# Designing a minibinder against a CBS domain-containing protein

Target sequence: MEISSFLLPKDQVAYITSSISMREALEQLENHYYSAIPIIDDAGKYVGTLSEGDLLWKLKNTDGLSFANMNEVTVGTIQRHVHNESVEIHAQMEDMLTLAADQNFVPVVDDSGIFLGIIRRKDIIEYYTRNITD

Starting binder: SSPYVRYLKRQIKKIAKGLAEIKNGEVKLGPKAFEEYKDEVTAKGLLVMYIVKAHLKDKNNKNLSKKDRKELRKGKREIKDLVLAIAAQANQ

Predicted structure:
């Protein structure tokens, strides 16, 4: 079995760029019920993950920042505390499972770092538990 | 046993203990934290099961003793049974 069997492709995944506002990022997290969302750059490369916790830390630690003025902050300026490592699409199953043991989702990239989509931990668990017999 | 086989045996024991605690309701966490912990430990169990399966099928690992093979199979089965039991509880 290859890791591509678990791929949720980019066109089915909400993601953001570093140039959008904090307000837009919050709306994306809310609209998709995500606790964390992938960030890509203008070349389409995976650059990191933004979490709800990162937004809360930014609000707490920035005097004068509130829900009313979040549009004035760009995602690229927000310190991130969650580090979702990626795998290449042709990586071994063991490499992907190692990340999924510690990350709720695993970003998948091509050999140039271009974001192809994600693999969700819950989908891995569902597949294996559905295919294990008593 | 080789150092790697001893490492696998330790990981199996640790993960099986964690899964047993989850199955038996022995984990003291709020509902959201519990679900995240349960999924994390389950994923670790699946990883170890995958590694053990690959290790047992590796033709170049002919030095793996009969005793080690038996212990690894038993551990993998224990983790499998616990994962299935936890999944059955979640589907209620």
């Amino acid at each position: 079995m290859e890791i591509s069997s678990f791929l949720l492709p980019k066109d089915q995944v909400a993601y953001i760029t570093s140039s959008i506002s904090m307000r837009e990022a919050l709306e994306q997290l809310e609209n998709h019920y995500y606790s964390a969302i992938p960030i890509i750059d203008d070349a389409g490369k995976y650059v990191g993950t933004l979490s709800e916790g990162d937004l809360l830390w930014k609000l707490k630690n920035t005097d004068g920042l509130s829900f009313a003025n979040m549009n004035e902050v760009t995602v690229g300026t927000i310190q991130r505390h969650v580090h979702n490592e990626s795998v290449e699409i042709h990586a071994q199953m063991e490499d992907m499972l190692t990340l999924a043991a510690d990350q709720n989702f695993v970003p998948v990239v091509d050999d140039s770092g271009i974001f192809l989509g994600i693999i969700r931990r819950k989908d891995i668990i569902e597949y294996y538990t559905r295919n294990i017999t008593d | 046993s080789s150092p790697y086989v001893r490492y696998l045996k330790r990981q199996i024991k640790k993960i099986a203990k964690g899964l047993a605690e989850i199955k038996n309701g022995e984990v003291k966490l709020g509902p959201k934290a519990f679900e995240e912990y349960k999924d994390e430990v389950t994923a670790k169990g699946l990883l170890v099961m995958y590694i053990v399966k690959a290790h047992l099928k590796d033709k170049n690992n002919k030095n793996l003793s009969k005793k080690d093979r038996k212990e690894l199979r038993k551990g993998k089965r224990e983790i499998k049974d616990l994962v299935l039991a936890i999944a059955a509880q979640a589907n209620q």

All structures and binding outcomes here are predictions from a modelled interface, not measurements.

## Binder helices 2 and 3

Q: The starting binder is the first parent, meaning the best design so far. Its D39, I51 and L84 rest against target I125, E94 and I132, respectively. What do D39->T, I51->V and L84->M do?

A: Predicted affinity is much lower, so the parent stays. The variant has no reliable pose, leaving the cause unclear.

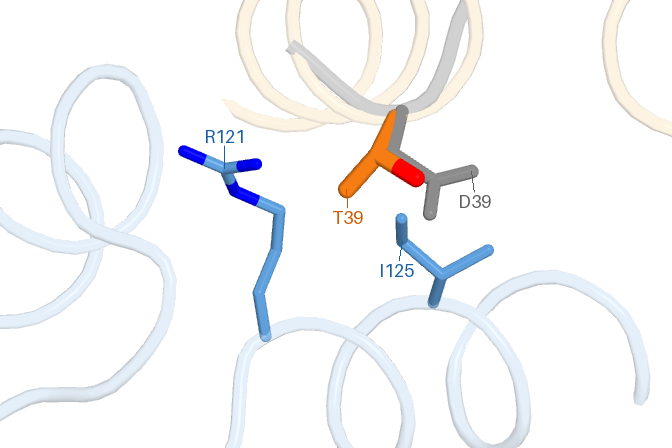
D39->T near target R121 and I125, with the old side chain gray, the new one orange and target residues blue. Dashes in these pictures mark polar contacts in a single prediction; the text counts only contacts that most of the models share.

Q: Binder K44 lies against target A101, and L84 against target I132. How do K44->Y and L84->R fare?

A: The modelled interface deteriorates sharply, and both are dropped. No dependable pose emerges, though a charged arginine may be a poor partner for nonpolar I132.

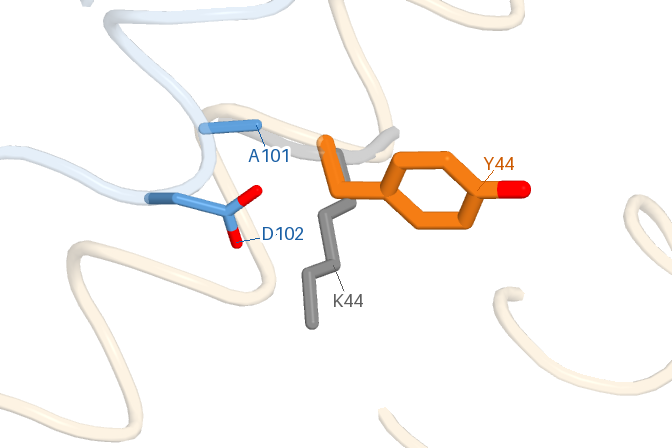
K44->Y laid onto the parent's pose, near target A101 and D102.

Q: Binder E40 sits near the like-charged target D102, L46 touches target I125 and Y128, and M49 meets target I132. What follows from E40->S, L46->I and M49->F?

A: Predicted affinity is higher, and this variant becomes the parent. S40 hydrogen-bonds to the target A101 backbone, I46 keeps both partners, and F49 adds target T133. Binder K44 gains a salt bridge to target D102, K53 bonds to the target T133 backbone, and Y50 leaves target M93, E94 and L97 for Y128. Relief of charge repulsion may help, but no substitution is tested alone.

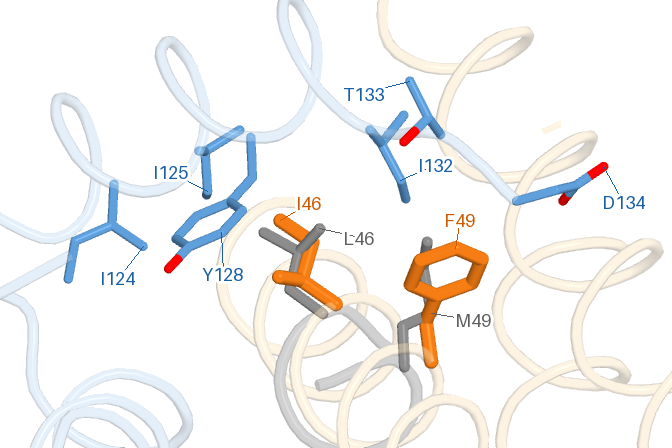
L46->I and M49->F near target I125, Y128, I132 and T133.

## Along target A101, I125 and I132

Q: Binder K44 now contacts target A101 and D102, while I46 rests on target I125 and Y128. What happens with K44->F and I46->Y?

A: A large drop in predicted affinity leaves the parent in place. The pose is uncertain, but phenylalanine cannot form a salt bridge, and tyrosine may crowd the target helix.

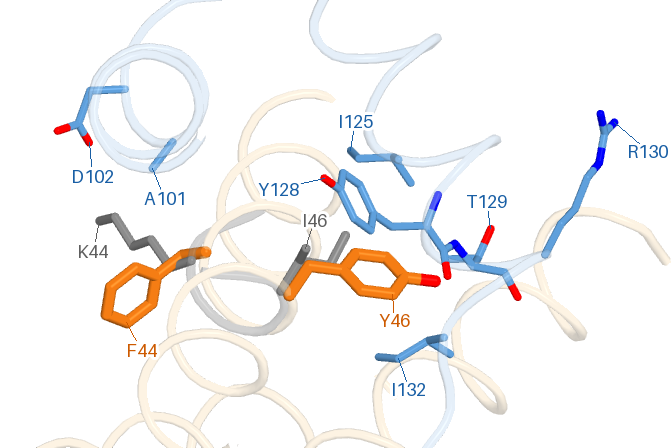
K44->F and I46->Y on the parent's pose, near target A101, D102, I125 and Y128.

Q: Binder S40 bonds to the target A101 backbone, and K80 touches target I132 and pairs with target D134. What about S40->N and K80->Y?

A: Predicted affinity is far lower, and neither is kept. The binder cannot be placed reliably. Losing the charge at 80 or adding bulk at 40 could be responsible.

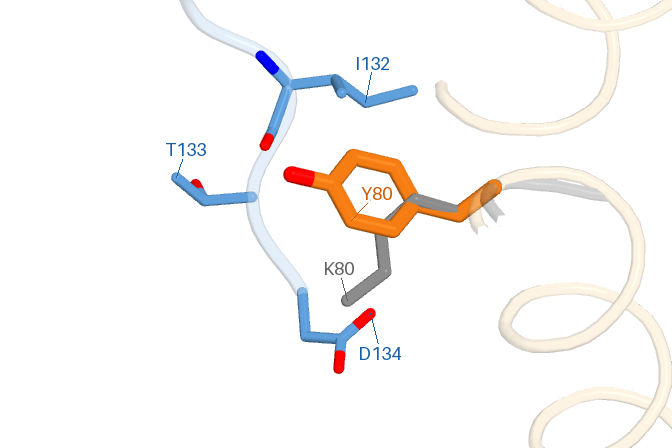
K80->Y on the parent's pose, near target I132, T133 and D134.

Q: Binder T42 and I46 share target I125, and I46 also meets target Y128. What if T42->L is combined with I46->T?

A: The modelled interface deteriorates greatly, so the parent stands. With no trustworthy pose, one can only suggest that threonine covers this nonpolar patch poorly, or that leucine is too large at 42.

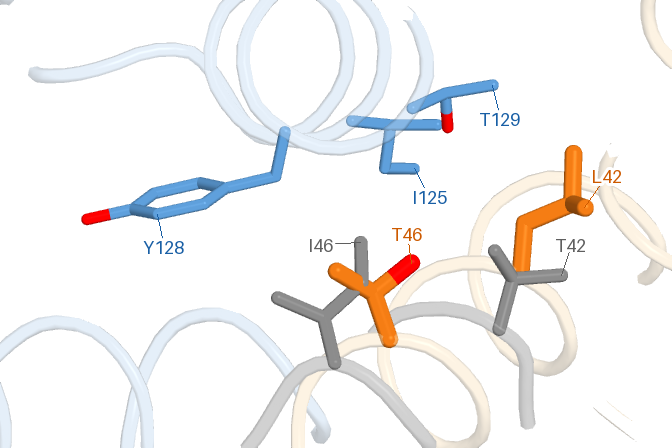
T42->L and I46->T near target I125, Y128 and T129.

Q: Binder K44 touches target A101 and pairs with target D102, while V83 grazes target T129. How do K44->E and V83->L compare?

A: Predicted affinity is lower, and the pair is discarded. E44 loses the salt bridge and only brushes A101, while L83 lightly touches target T129 and I132. Binder F49 and L84 lose target T133 and T129, respectively. Placing an acid near D102 is a plausible cause.

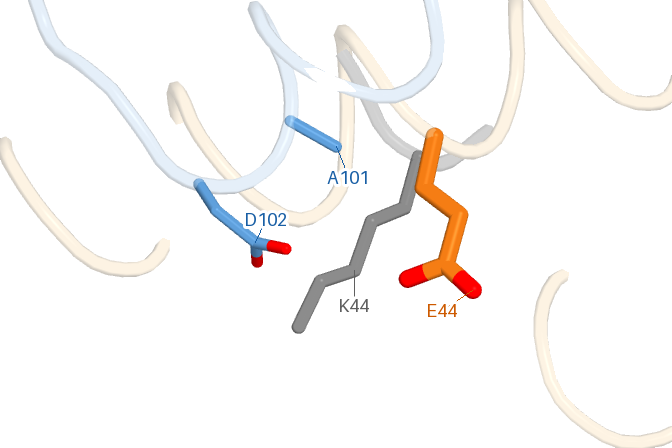
K44->E near target A101 and D102.

Q: Binder K44 contacts target A101 and D102, L47 meets target L97, and F49 covers target I132 and T133. What do K44->L, L47->H and F49->I bring?

A: They bring much lower predicted affinity and are dropped. No firm pose is found. The lost charge, or a polar histidine facing L97, may contribute.

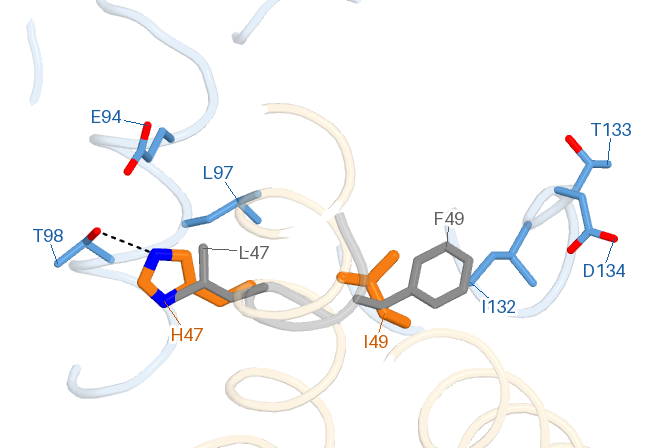
L47->H and F49->I near target L97, T98, I132 and T133.

Q: Binder I51 leans on target E94, and V83 skims target T129. What results from I51->V and V83->F?

A: The modelled interface deteriorates severely, and the parent remains. No reliable pose explains why. I51->V has now appeared in two poor variants, but never alone.

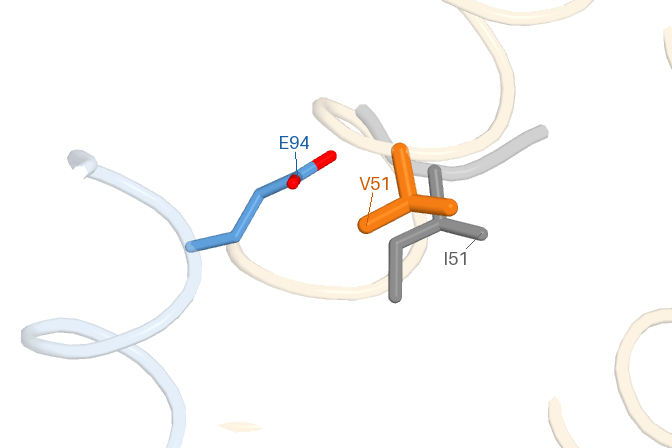
I51->V beside target E94.

Q: Binder S40 bonds to the target A101 backbone, and Y50 lies against target Y128 and I132. How do S40->Q and Y50->I fare?

A: Predicted affinity falls steeply, so both are set aside. The placement is unresolved. Glutamine may be too long for its site, and isoleucine may not replace the ring's broad surface.

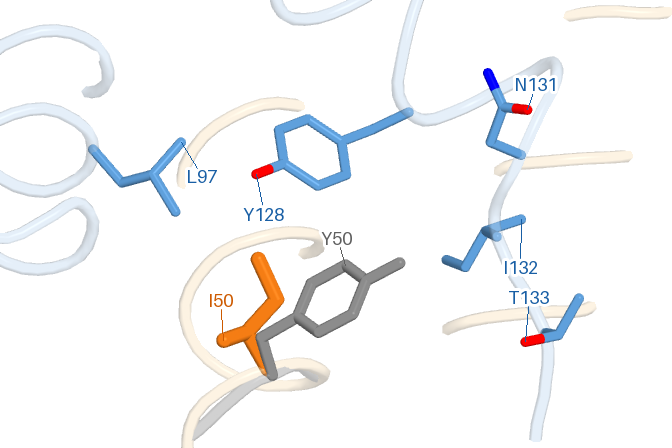
Y50->I on the parent's pose, near target L97, Y128 and I132.

## The length of helix 2

Q: Binder E36 grazes target N104 and R121, D39 meets target I125, and F49 covers target I132 and T133. What follows from E36->A, D39->E and F49->Y?

A: The parent is retained, because predicted affinity is far lower. Two substitutions are chemically conservative, but without a dependable pose, none can be blamed or cleared.

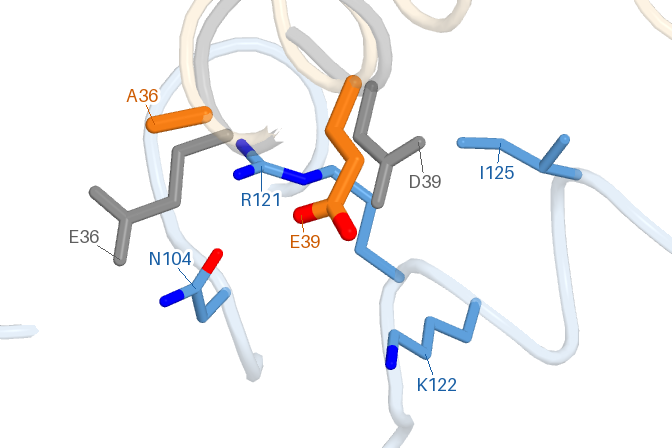
E36->A and D39->E on the parent's pose, near target N104, R121, K122 and I125.

Q: Binder I51 leans on target E94, and A54 has no steady partner. What do I51->R and A54->K do?

A: The modelled interface improves greatly, making this the new parent. R51 only brushes target T98, and K54 target E94. Farther away, binder K32 gains contact with target Y33 and bonds to the target Y34 backbone, while E36 bonds to target S35. Binder K44 loses its salt bridge, A43 its packing against target R121, and K80 its packing against target D134. Positive charge near E94 may help, or the helix may settle differently, since the light local contacts explain little.

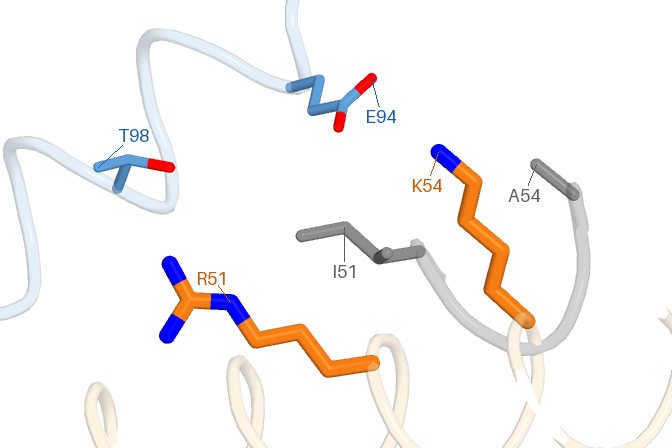
I51->R and A54->K near target E94 and T98.

Q: Binder E35 lacks a steady contact, and A43 nestles against target A100 and I125. What happens with E35->Y and A43->Y?

A: Predicted affinity is lower, and neither is carried forward. Y35 grazes target K122. Y43 bonds to the target L97 backbone and touches target A100, A101, R121, I124 and I125, while R51 bonds to target T98. However, binder K32 loses its contacts with target Y33 and Y34, and E36 its backbone bond to target R121. The bulky ring may win local contacts by displacing the start of the helix.

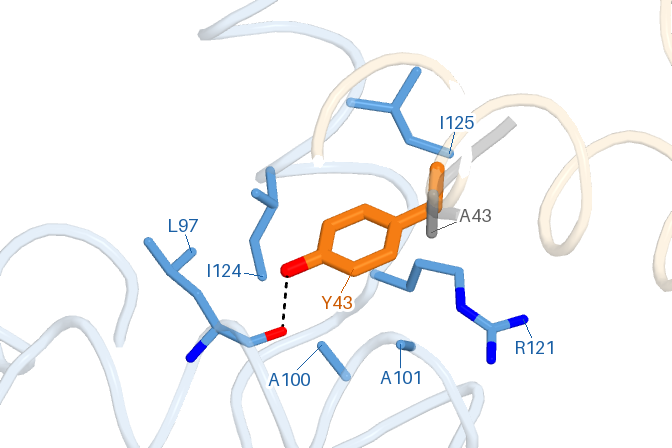
A43->Y among target L97, A100, A101, R121, I124 and I125.

## Helix 1 and the interface rim

Q: Binder K9 and Q11, on helix 1, make no lasting target contact. What do K9->L and Q11->E change?

A: Predicted affinity is about the same, so the parent stays. Neither new residue engages the target, which probably explains the result. Binder E36 gains a hydrogen bond to target N104, while K32 loses target Y33.

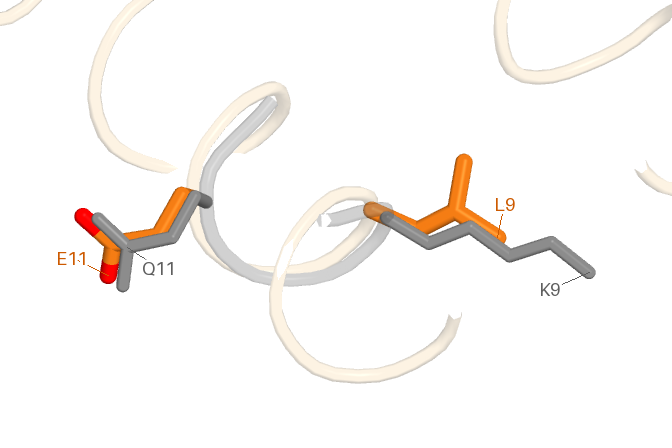
K9->L and Q11->E, with no target residue close enough to draw.

Q: Binder K23 has no steady partner, and R77 skims target D134. What about K23->A and R77->K?

A: The modelled interface holds roughly level, and the pair is not adopted. Neither new residue has a steady contact, suggesting peripheral positions. Binder K32 gains contacts with target H32 and Y34, while L47 loses target T98.

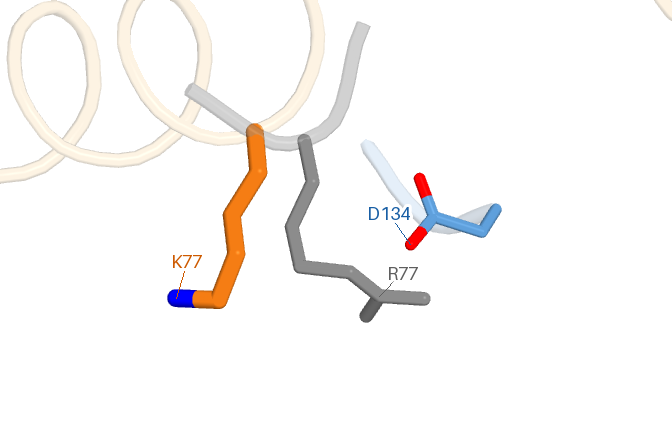
R77->K near target D134.

## The contact face of helix 2

Q: Binder S40 now only brushes target A101 and R121, while F49 covers target I132 and T133. How do S40->A and F49->A fare?

A: Predicted affinity hardly changes, and the parent is kept. A40 grazes target R121, and A49 target Y128. Binder A43, I46 and Y50 gain target R121, I124 and M93, respectively, while K32 loses target Y33, Y34 and its salt bridge to E52. New packing may offset the losses, and the ring at 49 appears dispensable here.

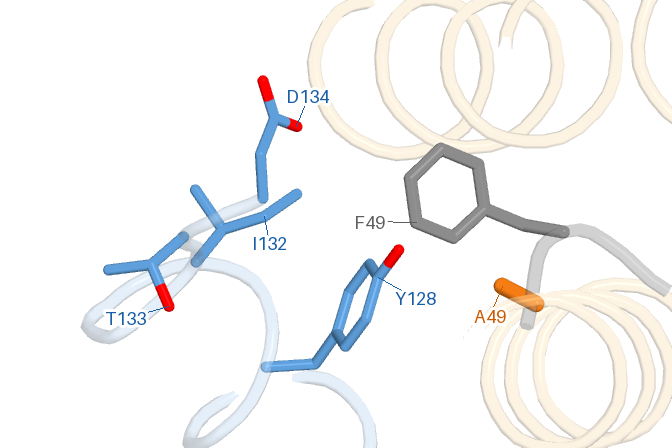
F49->A near target Y128, I132, T133 and D134.

Q: Binder K44 rests on target A101, while R77 and V83 graze target D134 and T129, respectively. What results from K44->R, R77->K and V83->L?

A: With predicted affinity essentially unchanged, the parent stands. R44 keeps A101 and pairs with target D102, K77 has no steady partner, and L83 brushes target T129 and I132. Binder A43 gains target R121 and Y50 gains target M93 and E94, but K32 loses target Y33, Y34 and E52. These changes may cancel out.

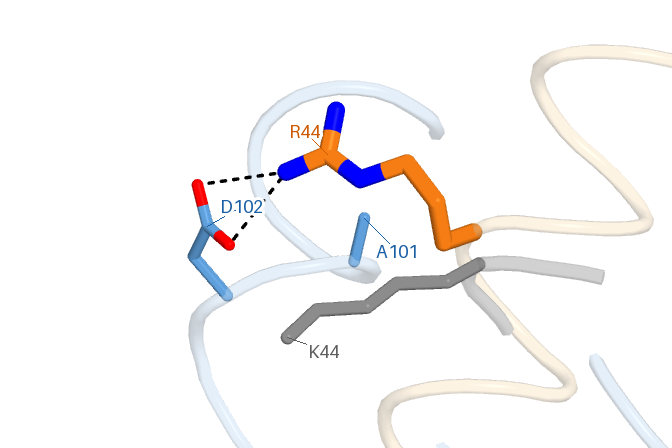
K44->R near target A101 and D102.

## The whole interface

The best design carries E40->S, L46->I, M49->F, I51->R and A54->K, and its predicted affinity is much higher than the starting binder's.

Final binder: SSPYVRYLKRQIKKIAKGLAEIKNGEVKLGPKAFEEYKDSVTAKGILVFYRVKKHLKDKNNKNLSKKDRKELRKGKREIKDLVLAIAAQANQ

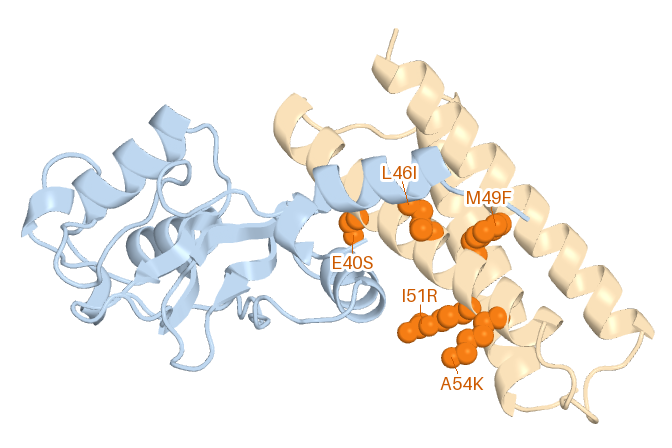
The final complex, with the target pale blue, the binder pale orange and substituted side chains as orange spheres.

The predictions favor a largely nonpolar face on binder helix 2. T42, a small A43, aliphatic I46 and L47, and aromatic Y50 cover target L97, A100, I125 and Y128, while L84 on helix 3 meets target I132. Polar residues surround this patch: binder K32 pairs with target E52, E36 bonds to target S35 and R121, D39 lies against target R121 and I125, and K53, K76 and K80 engage target D134.

They also favor a small, uncharged residue at binder position 40, lysine or arginine at 44, and positive side chains together at 51 and 54. Position 49 can tolerate alanine, and the tested helix 1 sites matter little. The changes to avoid appear to be acids near target D102, bulk at binder 40 or 43, and polar replacements at 46, 47 or 84, although each is seen only alongside other substitutions.